Designing a minibinder against McjB

The target is the microcin J25-processing protein McjB C-terminal domain-containing protein from Gammaproteobacteria.

Target sequence: MLKEYVHRFRNALVKAAELESYRLYKLGRWNELNSFPFGSCDIASNFLAMYLKEKAIESKIIWCGNELEQYSSVKSHVWLEVDDKFIDITISQFPEYDNHRIHISKKNSPTMLMEIYKHCKELGHHNYQEREIQLNSASKSG

Starting binder: SDDNYDVRDGADNSHLPEKERRLLPFDPNDPIDREALKKVYDHMIAESKKTDAELRELIAKTGSEKYKRQLAQVRANRKAVEEEKEALFG

Folding the sequences together gives this model.
């Protein structure tokens, strides 16, 4: 079920990102979809986390500020953790994964995400955060 | 070997089970795909409203003409998404 939900949501997200009329300014989070998957990891991961939660699947939103030299194209990146897996639907923004639309790996599998994750956790909160799903402004005003 | 699930654009995805290969394209007639798209638009609109409120506070504090121009763009972009959603889903 997890794989199907990720497929369905990514297809919908890509379809929505094809809206042409929104490319004038980088502003607001949905404007981050203008060059999907580039610059889209935060909004895509948040939206996917919301979708999975509606399907009764809890996730953690992982942010890393990368300092590993072998992955120097990755400055910061956001993806999801569900149980023992990493899920990334914007990984194709990086040269090593340029045609990979969906990536799901176990957290301890020897992948780029695992290496960045472990290194950033070791470095501490300036390089690693677990984030909450962002809510609309009306919810936050309470 | 089975640690990675990897779906590739423009590549041979024959390593995927057939049921997963059938999920590669968006289907505008599939109710599940349509529900997912409606949710994406709802989330885009909600984030735009959040950005709208934040810009209004920044304008009140600073009077910045740059933030005023950004607010106008945010509102134009949100209206376009609302119109697309209405066109597709009523």
């Amino acid at each position: 079920m997890l794989k199907e939900y990720v497929h369905r949501f990514r297809n919908a997200l890509v379809k929505a990102a094809e809206l042409e009329s929104y490319r004038l300014y980088k502003l607001g989070r949905w404007n981050e979809l203008n060059s999907f998957p580039f610059g889209s990891c935060d909004i895509a991961s948040n939206f996917l986390a919301m979708y999975l939660k509606e399907k009764a699947i809890e996730s953690k939103i992982i942010w890393c500020g990368n300092e590993l030299e072998q992955y120097s194209s990755v400055k910061s990146h956001v993806w999801l953790e569900v149980d023992d897996k990493f899920i990334d639907i914007t990984i194709s923004q990086f040269p090593e994964y340029d045609n990979h639309r969906i990536h799901i790996s176990k957290k301890n599998s020897p992948t780029m995400l695992m290496e960045i994750y472990k290194h950033c956790k070791e470095l501490g909160h300036h390089n690693y955060q677990e984030r909450e799903i962002q809510l609309n402004s009306a919810s936050k005003s309470g | 070997s089975d640690d990675n699930y990897d779906v590739r654009d423009g590549a041979d995805n024959s390593h995927l089970p057939e049921k997963e290969r059938r999920l590669l394209p968006f289907d505008p007639n599939d109710p599940i795909d349509r529900e997912a798209l409606k949710k994406v638009y709802d989330h885009m609109i909600a984030e735009s409203k959040k950005t709208d409120a934040e810009l209004r506070e920044l304008i009140a504090k600073t009077g910045s003409e740059k933030y005023k121009r950004q607010l106008a763009q945010v509102r134009a972009n949100r209206k376009a998404v609302e119109e697309e959603k209405e066109a597709l889903f009523g």

Every structure and every effect on binding described here comes from computation, not from experiment.

1. What happens when the starting binder takes Asp3 to Ser, Val40 to Trp and Thr51 to Gln? Prediction: a large loss of binding. The mutant cannot be placed reliably on the target. Binder Val40, in helix 2, normally nestles among target Phe9, Ala12, Leu13 and Ala16, where tryptophan may be too bulky, although the other substitutions could contribute.

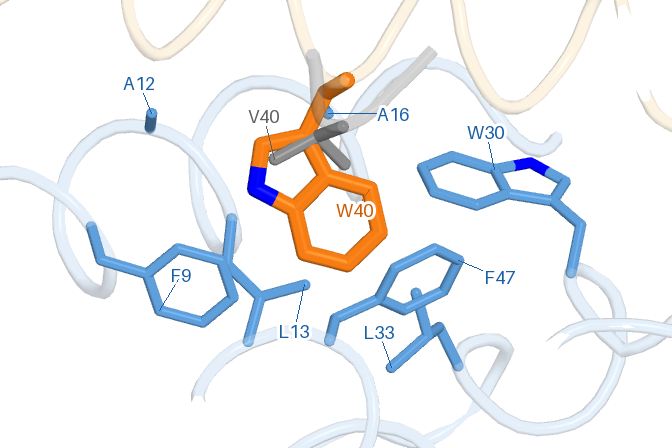
Val40 to Trp near target Phe9, Ala12, Leu13 and Ala16, with the old side chain gray, the new one orange and target residues blue. In every panel, a dashed line is a polar contact in that particular model; some don't hold up in repeat predictions, and the text doesn't count them.

2. Does Arg8 to Lys, in the binder's strand, make a difference? Prediction: essentially none, so the starting design remains the running best. Either long, positive side chain rests against target Asn99 and His100.

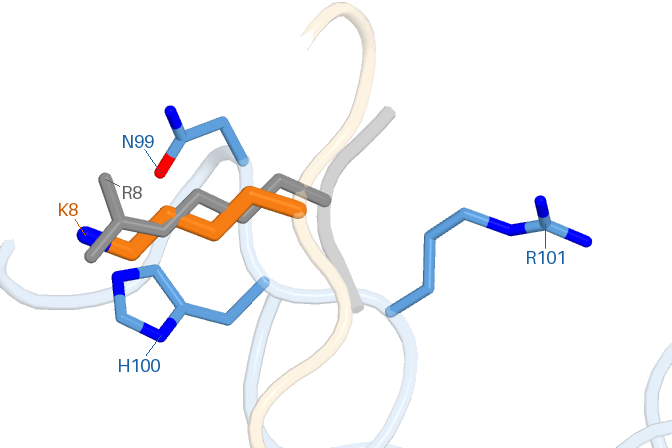
Arg8 to Lys beside target Asn99, His100 and Arg101.

3. How does the binder fare with Asn4 to Ile, Val40 to Arg and Val74 to Leu? Prediction: it binds far worse, with no dependable docking arrangement. Burying a charge in the hydrophobic site around binder Val40 is a plausible cause, but Ile4 also lacks the polar group with which Asn4 could hydrogen-bond to target Ser109.

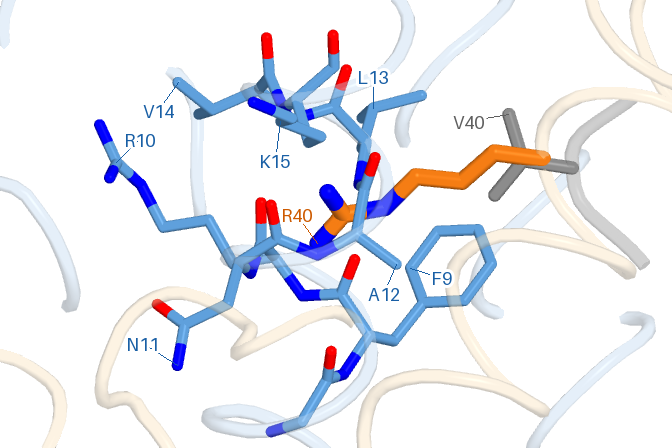
Val40 to Arg, overlaid on the earlier pose, near target Phe9, Ala12 and Leu13.

4. What does Asn77 to Asp do in the binder's helix 3? Prediction: the modelled interface improves, and this mutant becomes the running best. Aspartate keeps the contact with target Trp30 and adds target Tyr25. Since the shape hardly changes, the negative charge may be responsible, though these contacts do not show how.

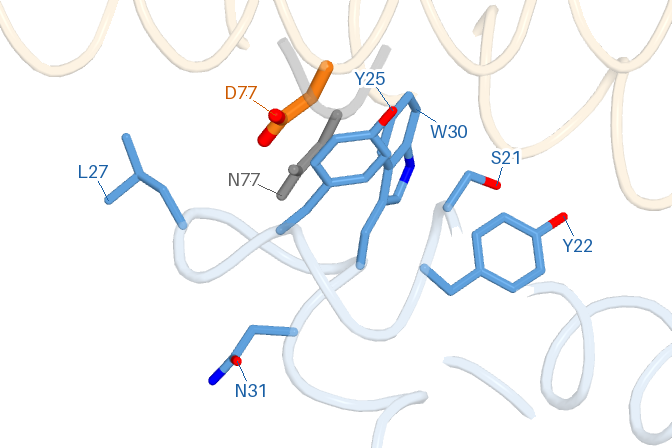
Asn77 to Asp beside target Tyr25 and Trp30.

5. With Asp77 in place, what follows from Tyr5 to Arg, Glu54 to Ile and Gln73 to Met? Prediction: binding diminishes. None of the new residues holds a lasting contact. Binder Tyr5 gives up its packing on target Lys3, Ile102 and Ile104, its hydrogen bond to His7 and its backbone pairing with Ile104, which suggests a loosened strand. Binder position 54 also loses a hydrogen bond to target Asn136.

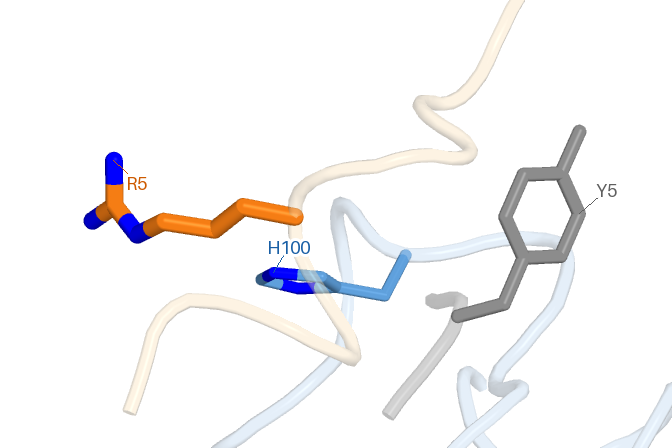
Tyr5 to Arg near target His100, with the old binder overlaid on the new pose.

6. How does helix 2 respond to Ile45 to Leu, Glu47 to Trp and Thr51 to Gln? Prediction: binding is about the same, and the substitutions are not kept. Binder position 47 stays against target Arg29 and Leu135, trading a hydrogen bond to Ser137 for packing on Asn136. The other two positions make glancing contact at most.

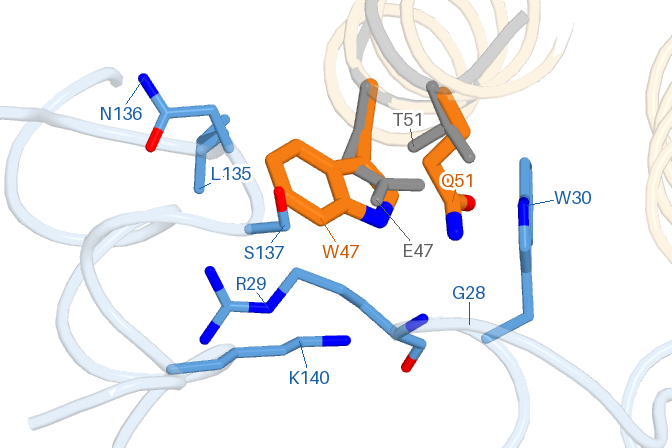
Glu47 to Trp and Thr51 to Gln near target Arg29, Trp30, Leu135 and Asn136.

7. What comes of trimming binder Lys50 to Ala? Prediction: no appreciable change, so lysine stays. This helix 2 position shifts its contact from target Leu135 to Asn136, and the long, charged side chain appears dispensable.

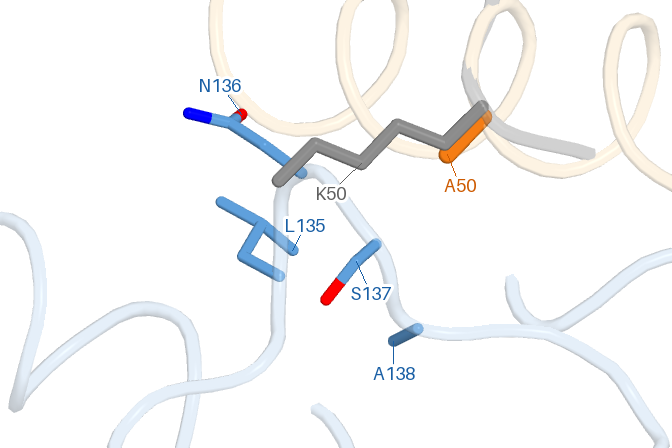
Lys50 to Ala beside target Leu135 and Asn136.

8. And lengthening binder Ala80 to Lys, in helix 3? Prediction: the effect is neutral, and the running best stands. Alanine touches target Tyr25, whereas lysine finds no regular partner, so that contact probably counts for little.

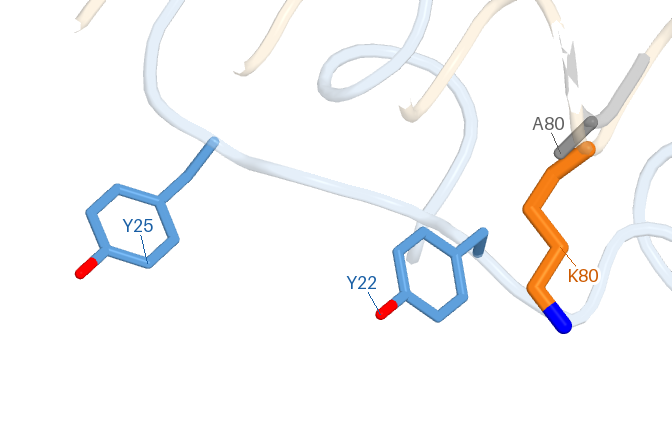
Ala80 to Lys near target Tyr22 and Tyr25.

9. What is the effect of Leu24 to Tyr in the binder's helix 1? Prediction: negative. Tyrosine lies against target Glu4, His7 and Arg8, but binder Leu23 loses those same contacts. The backbone hydrogen bond from position 24 moves from target Arg101 to Asn11, and binder Arg22 approaches the like charge of target Arg8. The ring seems merely to displace its neighbor.

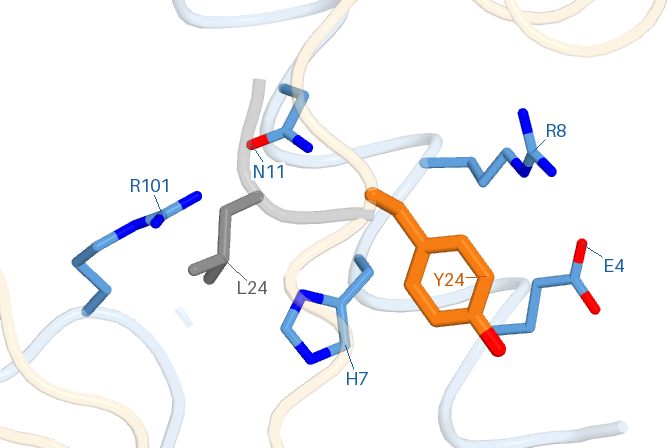
Leu24 to Tyr among target Glu4, His7, Arg8 and Asn11.

10. How do Tyr5 to Ile, Val40 to Tyr and Met44 to Trp act together? Prediction: the modelled interface deteriorates sharply, leaving the binder's placement uncertain. In the running best, binder Val40 meets target Phe9, Ala12 and Leu13, while binder Met44 meets target Tyr22, Trp30 and Phe47. Larger rings may overfill this face of helix 2, though the strand substitution could also matter.

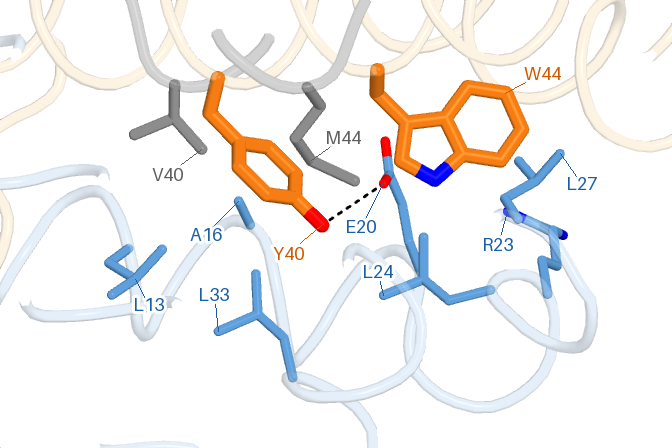
Val40 to Tyr and Met44 to Trp near target Leu13, Ala16 and Glu20.

11. What about Val7 to Trp, Asp33 to Glu and Gln70 to Ile? Prediction: a large loss. Binder Trp7 keeps the strand's backbone pairing but no longer packs against target Ile102. Binder Glu33 preserves the salt bridge to target Arg8, while Ile70 lets go of target Leu27. Helix 1 sheds contacts too, so no single substitution can be blamed.

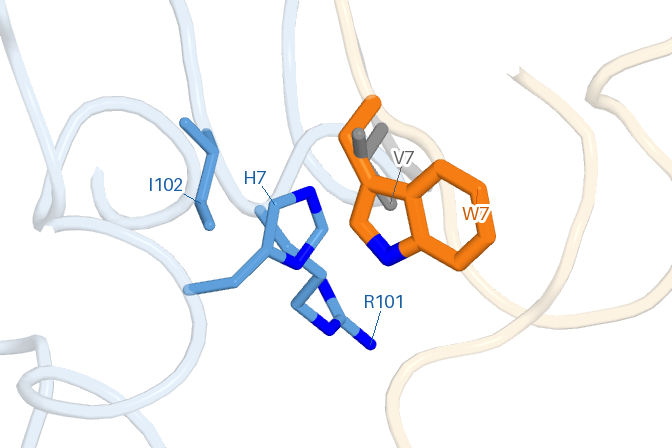
Val7 to Trp beside target His7, Arg101 and Ile102.

12. What if helix 1 carries Glu20 to Lys, Leu23 to Tyr and Leu24 to Ala? Prediction: the mutant binds worse. Reversing the charge at binder position 20 removes a salt bridge to target Lys3. Binder Tyr23 retains only target His7, where leucine also reaches Glu4, Arg8 and, through its backbone, Asn11. Either loss could contribute.

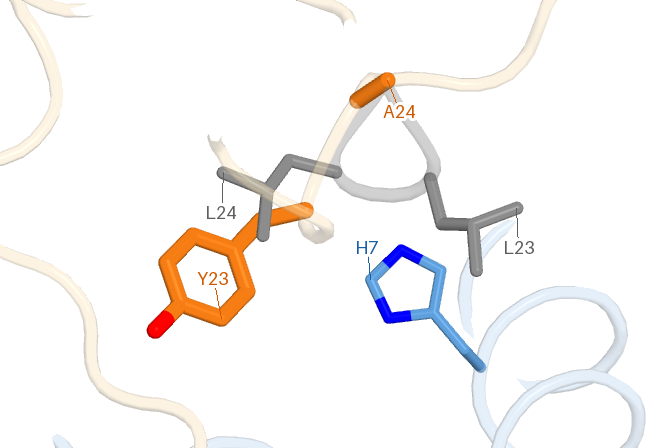
Leu23 to Tyr and Leu24 to Ala near target His7, with the old binder overlaid on the new pose.

13. How does binder Asp77 to Met compare with the running best? Prediction: binding diminishes, so aspartate stays. Methionine adds target Tyr22 to the contacts with Tyr25 and Trp30, but binder Met44 loses its backbone hydrogen bond to target Trp30. As aspartate outperforms both asparagine and methionine, charge may count for more than hydrophobic surface here.

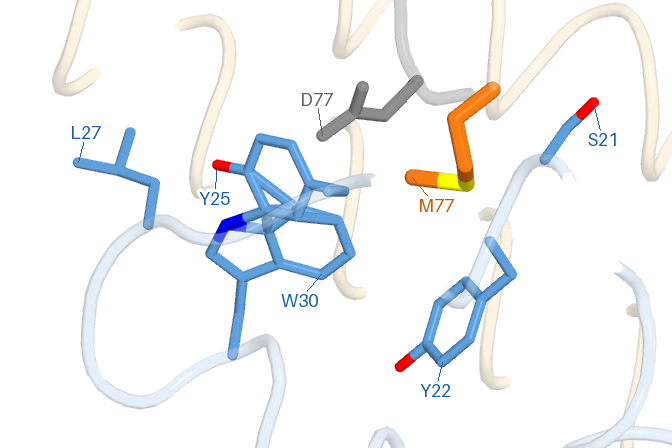
Asp77 to Met among target Tyr22, Tyr25 and Trp30.

14. What results from Ile32 to Lys, His43 to Tyr and Glu84 to Arg? Prediction: a gain, and all three enter the running best. Binder Tyr43 keeps histidine's contacts with target Phe9, Phe47 and Met50, adding packing and hydrogen bonds with Glu54 and the Tyr51 backbone. Binder Arg84 forms a salt bridge with target Glu20, and binder Lys32 forms one with target Glu4, despite the target's Arg8 nearby. Each looks chemically sensible, but their shares cannot be separated.

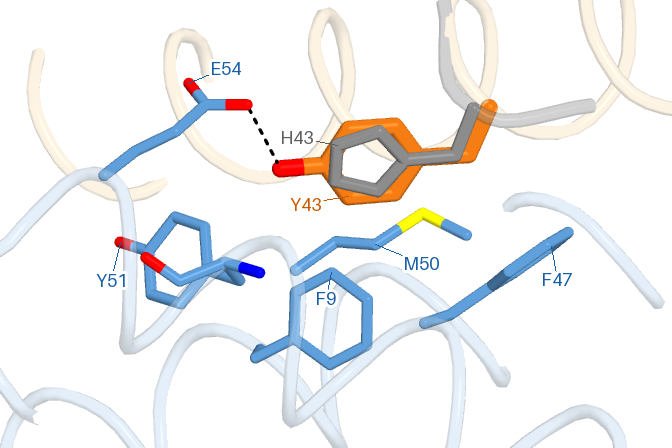
His43 to Tyr among target Phe9, Phe47, Met50, Tyr51 and Glu54.

15. Where do Asp33 to Tyr, Glu35 to Met and Ser48 to Asp lead? Prediction: to much weaker binding, in a different pose. Helix 2 loses the salt bridges from Asp33 to target Arg8 and from Glu35 to target Lys55. The replacements land near target Leu27, Arg29 and Phe47, while binder Asp48 takes over target Arg8. The original acids may help position the helix.

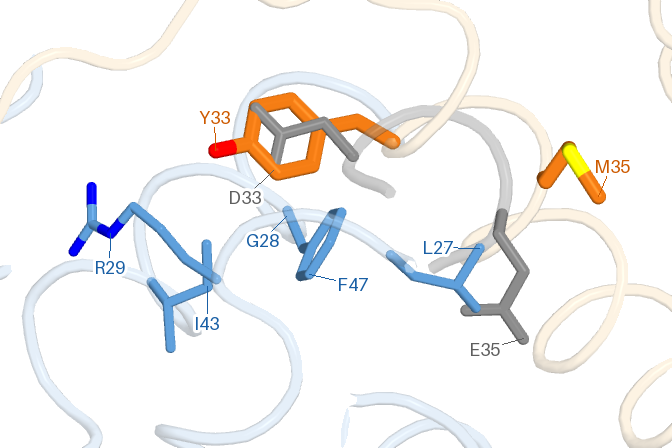
Asp33 to Tyr and Glu35 to Met near target Leu27, Arg29 and Phe47, with the old binder overlaid on the new pose.

16. What do Asp33 to Leu, Tyr43 to Ile and Met44 to Ala do to the binder? Prediction: the effect is strongly negative, and no trustworthy complex emerges. Leucine cannot form the salt bridge to target Arg8, isoleucine lacks tyrosine's hydroxyl, and alanine is probably too short to reach target Trp30 and Phe47. Any of these could undermine helix 2's hold.

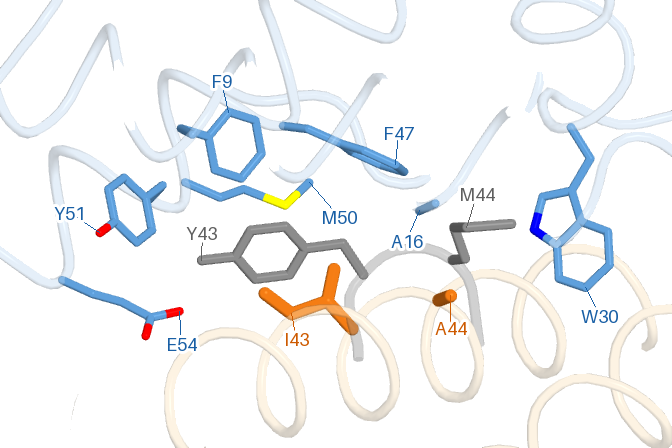
Tyr43 to Ile and Met44 to Ala, overlaid on the earlier pose, near target Trp30, Phe47 and Tyr51.

17. How does a mutant with Lys19 to Glu, Glu47 to Asn and Val81 to Thr perform? Prediction: it binds better and becomes the running best. Binder position 47 leaves target Arg29 to touch Leu135 and hydrogen-bond to the Asn136 backbone. Binder Thr81, similar in size to valine but polar, replaces packing with hydrogen bonds to target Arg23 and Trp30. Position 19 has no lasting partner either way. The new hydrogen bonds may explain the gain, though no substitution is tested alone.

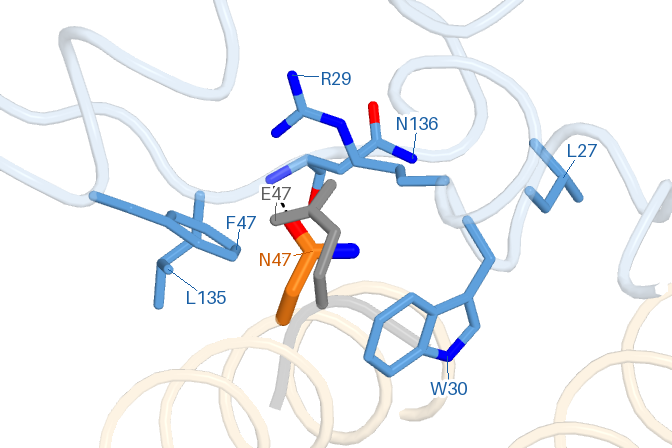
Glu47 to Asn near target Arg29, Leu135 and Asn136.

18. What happens with Leu23 to Lys, Asn47 to Leu and Thr81 to Ile? Prediction: the modelled interface deteriorates. Binder Lys23 loses leucine's hold on target Glu4, His7 and Arg8, and binder Ile81 forfeits the hydrogen bonds to target Arg23 and Trp30. Binder Leu47 gains packing on target Trp30 and Ile43 but drops the bond to Asn136. The extra packing apparently fails to compensate.

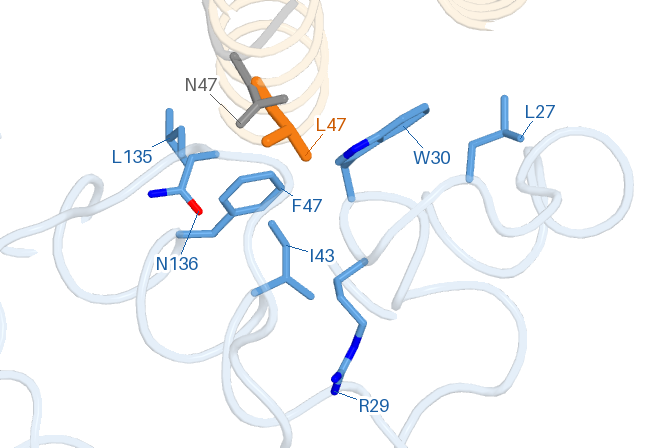
Asn47 to Leu near target Trp30, Ile43 and Leu135.

The best design overall is mutant 17, which is predicted to bind far better than the start. It carries Lys19 to Glu, Ile32 to Lys, His43 to Tyr, Glu47 to Asn, Asn77 to Asp, Val81 to Thr and Glu84 to Arg.

Final binder: SDDNYDVRDGADNSHLPEEERRLLPFDPNDPKDREALKKVYDYMIANSKKTDAELRELIAKTGSEKYKRQLAQVRADRKATEERKEALFG

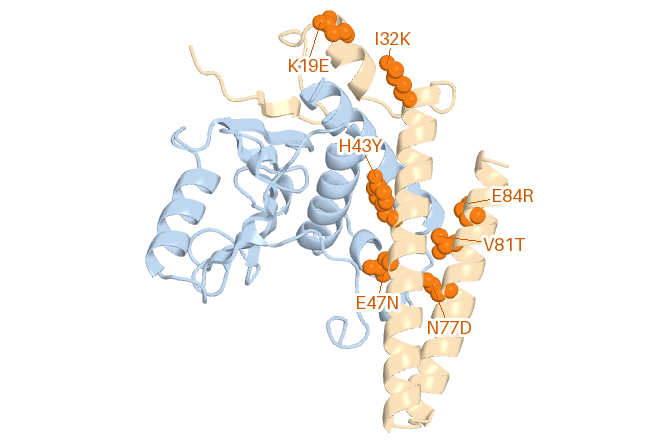
The final complex, with the target pale blue, the binder pale orange and side chains that differ from the start as orange spheres.

For this target, the predictions favor a close-fitting hydrophobic face on helix 2: compact Val40 against target Phe9, Ala12, Leu13 and Ala16, flexible Met44 against target Trp30 and Phe47, and Tyr43 combining ring packing with hydrogen bonds. They also favor a strand whose Tyr5 and Val7 pair with target Arg101, Ile102 and Ile104, and leucines at binder positions 23 and 24.

Around that core, the favored side chains are polar. Acids at binder positions 20, 33, 35 and 77 meet target Lys3, Arg8, Lys55 and Arg23, respectively, in the final model. Binder Lys32 and Arg84 meet target Glu4 and Glu20, while binder Asn47 and Thr81 supply hydrogen bonds. Of the retained substitutions, only Asp77 shows a predicted gain in isolation.

The predictions argue directly against tyrosine at binder position 24 and methionine at 77. Less certainly, because the evidence comes from combined substitutions, they discourage bulky or charged residues at 40, replacing Tyr5, Val7 or Leu23, and exchanging the surrounding salt bridges and hydrogen bonds for hydrophobic side chains.